Designing a minibinder against ribosomal RNA methyltransferase H

The target is ribosomal RNA large subunit methyltransferase H from Erythrobacter litoralis.

Target sequence: MLLHIIARGKIARSPEEELVTRYEKRLTWPVKLTELPETGGRIPDPQTPFKTVLLDERGKDLSSHRLARQLERWRDDGMRETRFVLGAADGHAQEERAEADLLLAFGSATWPHLLARAMLMEQLYRATSILAGHPYHRAG

Starting binder sequence: SRADRRLLRRLERGFREFMEVARLFLSPEDEREAAAEAESDEDDEPEEDPFASEAEDRRAFFFRGMVLYLRLIRRAREAVAQ

Here is the predicted structure of the unmutated complex.
């Protein structure tokens, strides 16, 4: 199952770009990053069937194990792609939230959107490592 | 140069924003250790701990990010000073 990160804003020449690359190289699942401008841009067509996750501060704060189980269920259900959408600085439209399959948050902190992209990649690495049968990371 | 000063200001702003989140996960001792590591370009990268808790992995993420920011800021300050 493809993990497709769709994010708005330029990350090039930032420390966050190095963090993203560090975890992306360690992912064992297929991963794609699509970088869009702050407004507009063409969202690529998904592989079907697919699921959409929005990164949203009002979303669920899932542990890495719960995220892993969600990805496992969608893969086992035959999903070809899971999309992780990071909005612009002003967040997601109400229509986008209503149509999403999951709203995901990383705790209660408000994250700069470049840092949120790097944290998402780290969380995908942890979740897919759990599913690959690596020794469990301790709950914490 | 004017471009060098602009880059430095952008990095310093980005670092302040980064640290607002990072301090939720880093102790003052962690910040001192990251600052010390950033004084050189040598990576003393510890081995991955597959048994690390989610909190320990989050701490490692922010520690590395702080080192990277401080190295870039130092290089930019040196470029401005020349």

Nothing here was measured in a lab; all structures and effects on binding are a model's predictions.

The first candidate changes E to K at position 54, in the binder's third helix, where the glutamate hydrogen-bonds to the target's S64. The mutation is expected to reduce affinity, so the starting sequence remains the working design. The model cannot place this candidate reliably, but lysine probably fails to replace glutamate as a hydrogen-bond acceptor.

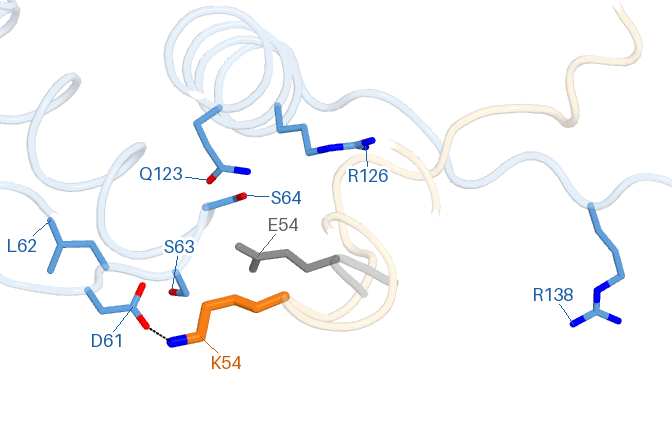
E to K at position 54, with the old side chain in gray, the new one in orange and target residues, including S63, S64 and R126, in blue. Each close-up shows one of several predicted models, with close polar atoms joined by dashes; only those that persist from model to model count as bonds in the text.

Next comes E to D at position 45, a loop residue that forms a salt bridge with the target's R22. The result is a predicted loss, with no dependable binding geometry. Aspartate keeps the charge but is one carbon shorter, which suggests that reach matters here.

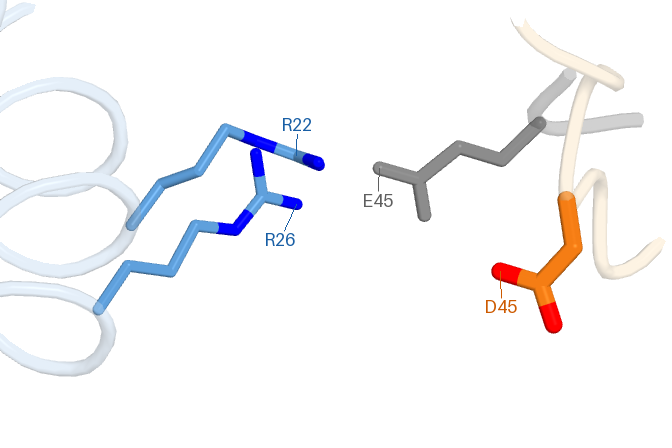
E to D at position 45, overlaid on the earlier pose beside target R22 and R26.

In the third helix, F to Y at position 62 alters a ring that rests against the target's W111 and L115. Affinity is expected to fall, and the binder's placement becomes uncertain. The added hydroxyl may be too bulky or too polar for this greasy patch.

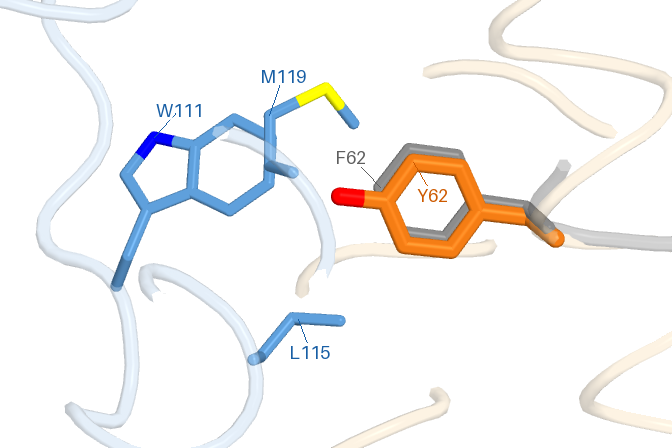
F to Y at position 62, overlaid on the earlier pose with target W111, L115 and M119.

S to Y at position 53 replaces a loop serine that only grazes the target's R126. The model predicts a loss. It offers no trustworthy complex to explain why, though a large ring may be hard to fit into this loop.

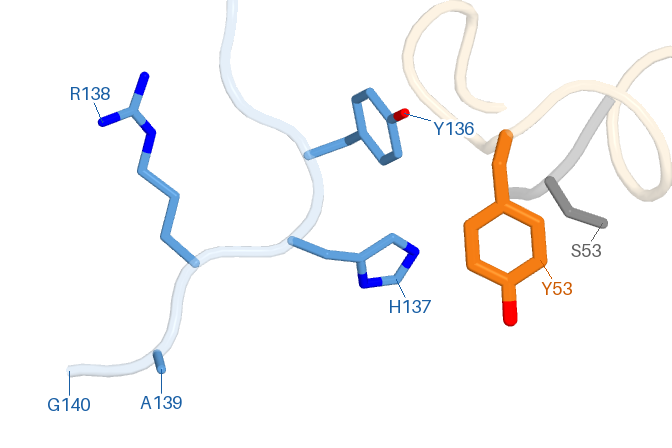
S to Y at position 53, with target residues Y136 through G140.

E to P at position 48 removes a loop glutamate that pairs with the target's R26. This is expected to enhance affinity, and the candidate becomes the working design. Proline nestles against target R26 and Y125, while the binder's R58 gains a salt bridge to target E122. Snug packing and a stiffer loop plausibly outweigh the lost charge pair.

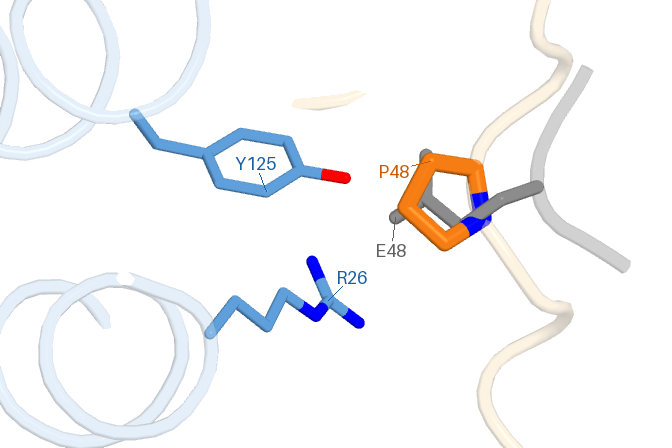
E to P at position 48, beside target R26 and Y125.

With P48 in place, the next mutation is F to Y at position 25, where the binder's first helix meets the target's W111. It brings a predicted loss. The tyrosine makes no lasting contact with the target, and binder R58 switches partners from target E122 to D61. The surface around W111 seems to prefer a purely nonpolar neighbor.

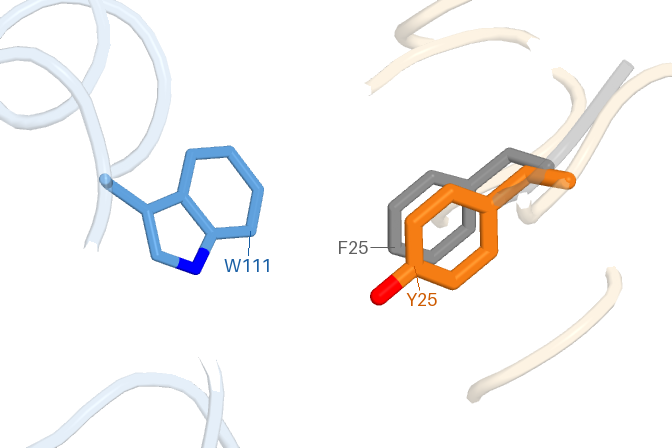
F to Y at position 25, with target W111.

E to Y at position 45 replaces a glutamate that now bridges to both R22 and R26 of the target. This is expected to reduce affinity. The tyrosine lies against target Y23 and R26 and hydrogen-bonds to Y23, but the binder shifts and its R58 loses the bridge to target E122. Together with the aspartate result, this suggests that position 45 needs both negative charge and length.

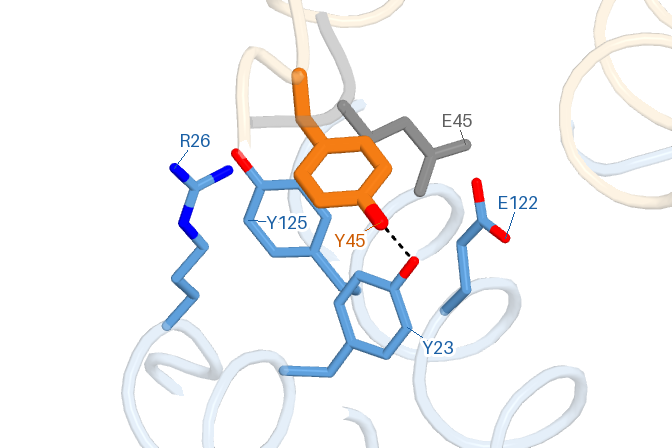
E to Y at position 45, with the old binder overlaid on the new pose near target Y23, R26, E122 and Y125.

R to N at position 58 changes a third-helix arginine that leans on the target's M119 and pairs with its E122. A large predicted loss follows, and the model finds no convincing way to seat the binder. Short, neutral asparagine probably supplies neither the packing nor the charge.

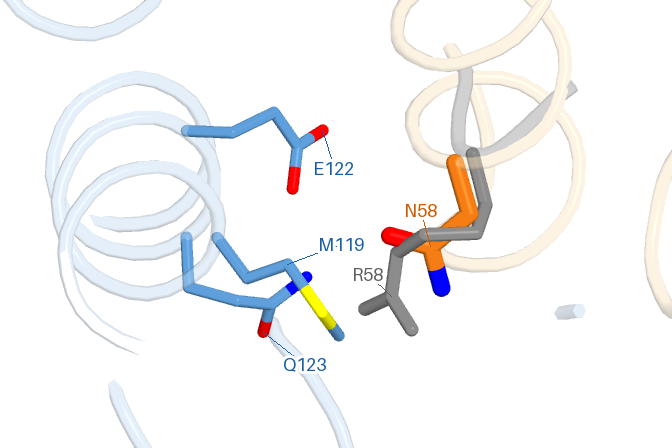
R to N at position 58, overlaid on the earlier pose with target M119, E122 and Q123.

Back in the loop, F to V at position 51 shrinks a side chain that touches the target's P135. Affinity is expected to drop sharply. Valine finds no stable partner, the binder moves, and the backbone hydrogen bond from its A52 to target R126 disappears. New contacts form elsewhere but apparently cannot replace the ring as an anchor.

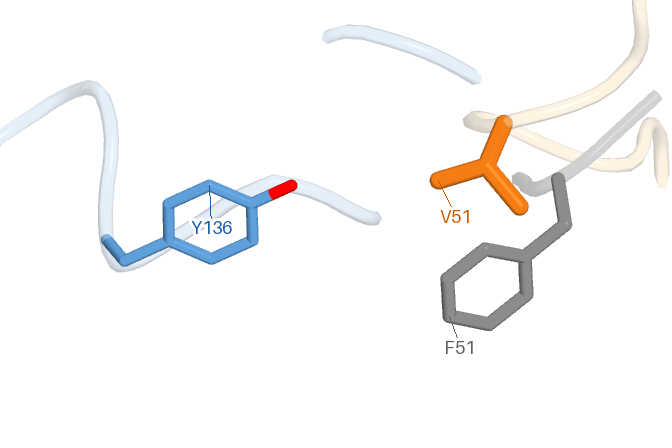
F to V at position 51, with the old binder overlaid on the new pose near target Y136.

R to V at position 58 puts a small hydrophobic residue in place of the arginine that contacts target M119 and E122. The predicted loss is large, again without a reliable pose. Since short polar and short nonpolar replacements both fare badly, arginine's length, its charge or both are likely to matter.

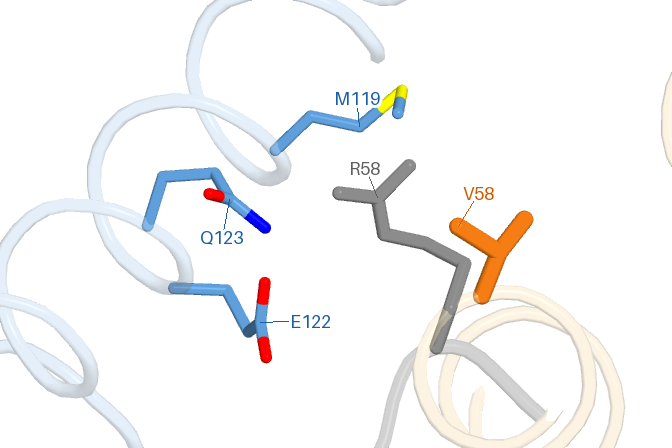
R to V at position 58, with target M119, E122 and Q123.

Y to F at position 69 takes the hydroxyl off a third-helix tyrosine that sits against target P15 and E16 and hydrogen-bonds to E16. This is expected to reduce affinity greatly. Phenylalanine keeps only the P15 contact, and the binder shifts, losing some loop contacts and gaining others. The hydrogen bond probably helps hold the whole helix in register.

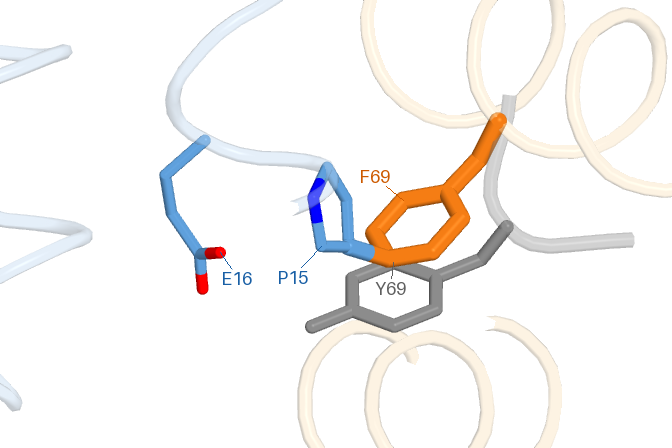
Y to F at position 69, beside target P15 and E16.

G to A at position 65 adds a methyl group where the third helix just brushes the target's L19. The outcome is a predicted loss. Alanine does pack against L19, but the binder is displaced and its P48 and A52 lose their respective contacts with target R26 and R126. Although alanine usually favors helices, glycine may let this one sit closer.

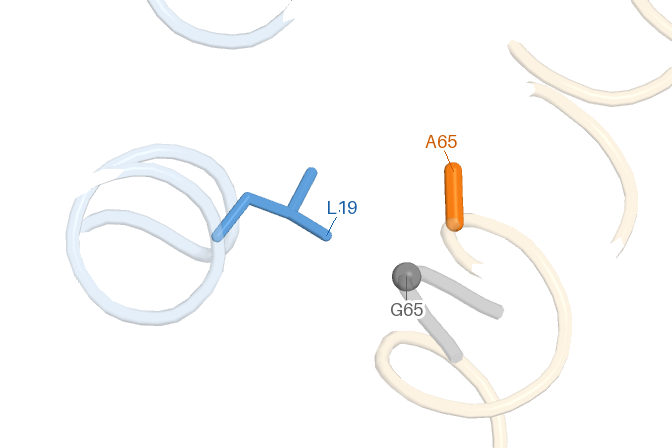
G to A at position 65, next to target L19.

D to A at position 57 removes a third-helix aspartate that forms a salt bridge with target R126 but also lies near the negatively charged target E122. The model predicts a gain, and A57 joins P48 in the working design. Alanine still touches R126, and the backbones of binder P48 and P50 gain hydrogen bonds to target Y125 and R126, respectively. Relief from repulsion and a better-seated loop probably repay the lost salt bridge.

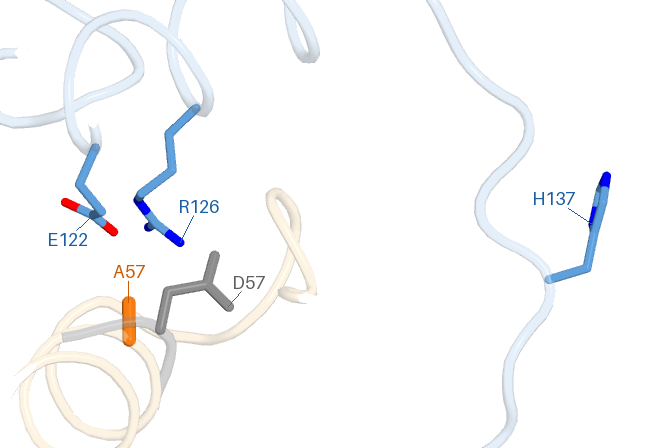
D to A at position 57, with target E122, R126 and H137.

D to R at position 49 reverses the charge of a loop residue in glancing contact with target R126 and Y136. Predicted affinity falls. The arginine merely skims R126, so the contacts explain little, though a positive charge may be unwelcome near the target's arginines.

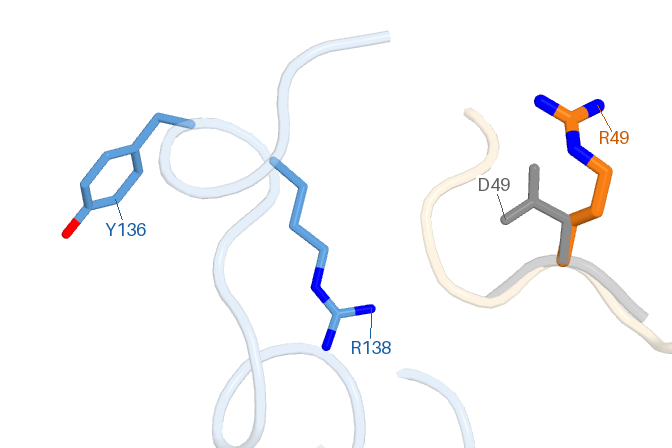
D to R at position 49, with target Y136 and R138.

F to D at position 51 replaces a ring that now lies against target S129, I130, H134 and Y136. This produces a large predicted loss. Aspartate holds no steady contact, and the neighboring binder P50 stops packing against target R126. As with valine, the likely problem is the loss of a large hydrophobic surface.

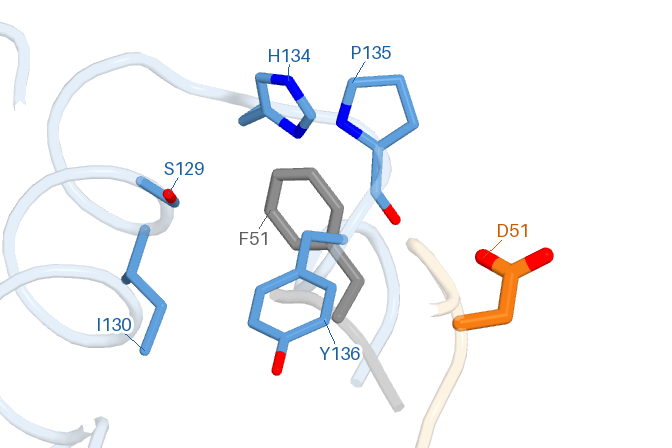
F to D at position 51, with target S129, I130, H134, P135 and Y136.

E to W at position 47 exchanges a loop glutamate that pairs with the target's R26. The mutation is expected to reduce affinity. Tryptophan spreads across target R22, Y23, R26 and Y125 and hydrogen-bonds to Y125, but binder P48 loses its packing against Y125, as does binder R64 against R22. The big ring seems to compete with existing contacts while giving up a salt bridge.

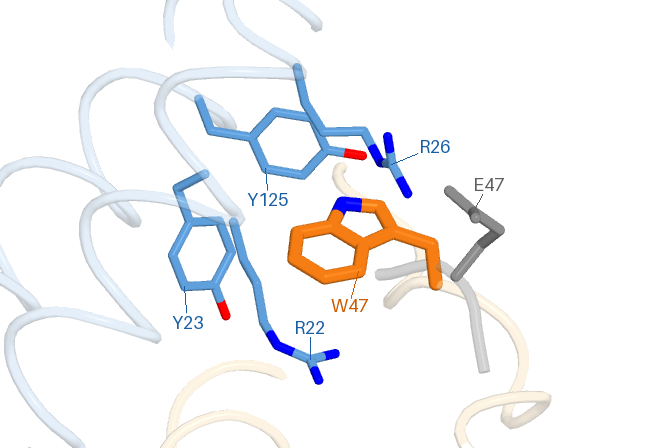
E to W at position 47, with target R22, Y23, R26 and Y125.

F to L at position 62 trims a side chain that now touches target W111, L115 and M119. It is expected to enhance affinity, and the working design takes it on. Leucine contacts only W111, while binder R58 gains packing against that same tryptophan and binder E54 against target S63. Binder V21 loses target L115, and binder F51 loses target H134. Given the predicted loss with tyrosine, a smaller nonpolar residue may let the helix settle better.

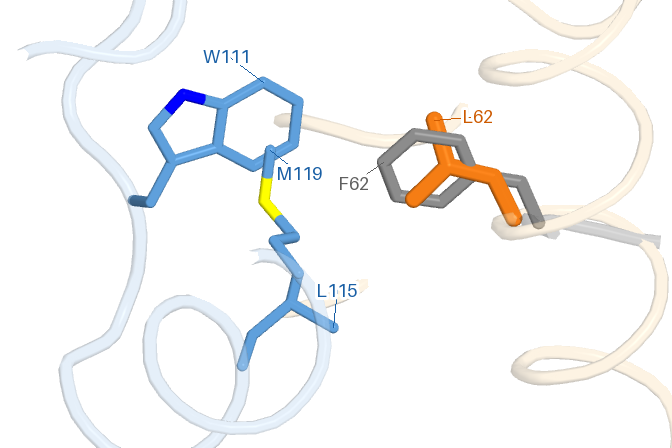
F to L at position 62, with target W111, L115 and M119.

The best design of the series combines E to P at position 48, D to A at position 57 and F to L at position 62. Its interface is modelled with confidence, and its predicted gain over the start is large.

Final binder sequence: SRADRRLLRRLERGFREFMEVARLFLSPEDEREAAAEAESDEDDEPEPDPFASEAEARRAFLFRGMVLYLRLIRRAREAVAQ

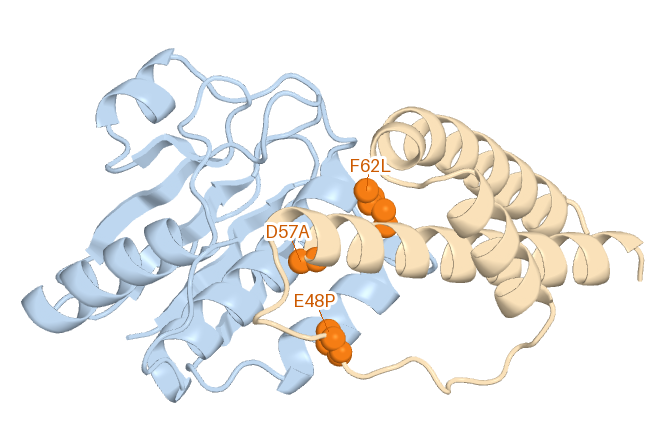
The whole final complex, with the target in pale blue, the binder in pale orange and the side chains that differ from the start as orange spheres.

For this target, the predictions favor a helix with a closely fitted, largely nonpolar face. Binder F61, never varied here, sits among target L19, Y23, L115, A118, M119 and E122. Around it, the preferred binder residues are leucine at 62 and phenylalanine at 25 against target W111, glycine at 65 opposite target L19, and a small neutral residue at 57. The helix also appears to rely on a long arginine at 58 over target M119 and W111, a tyrosine hydroxyl at 69 for target E16, and glutamate at 54 for target S64.

In the binder's loop, the predictions favor glutamates at 45 and 47 facing target R22 and R26, proline at 48 against target Y125, and a large hydrophobic ring at 51 by target S129 and I130. They disfavor an acid next to target E122, extra hydroxyls near target W111, aromatic bulk at binder positions 45, 47 and 53, and positive charge at 49 or 54. The steepest predicted costs come from shrinking the binder's F51 or R58, or from stripping the hydroxyl off its Y69.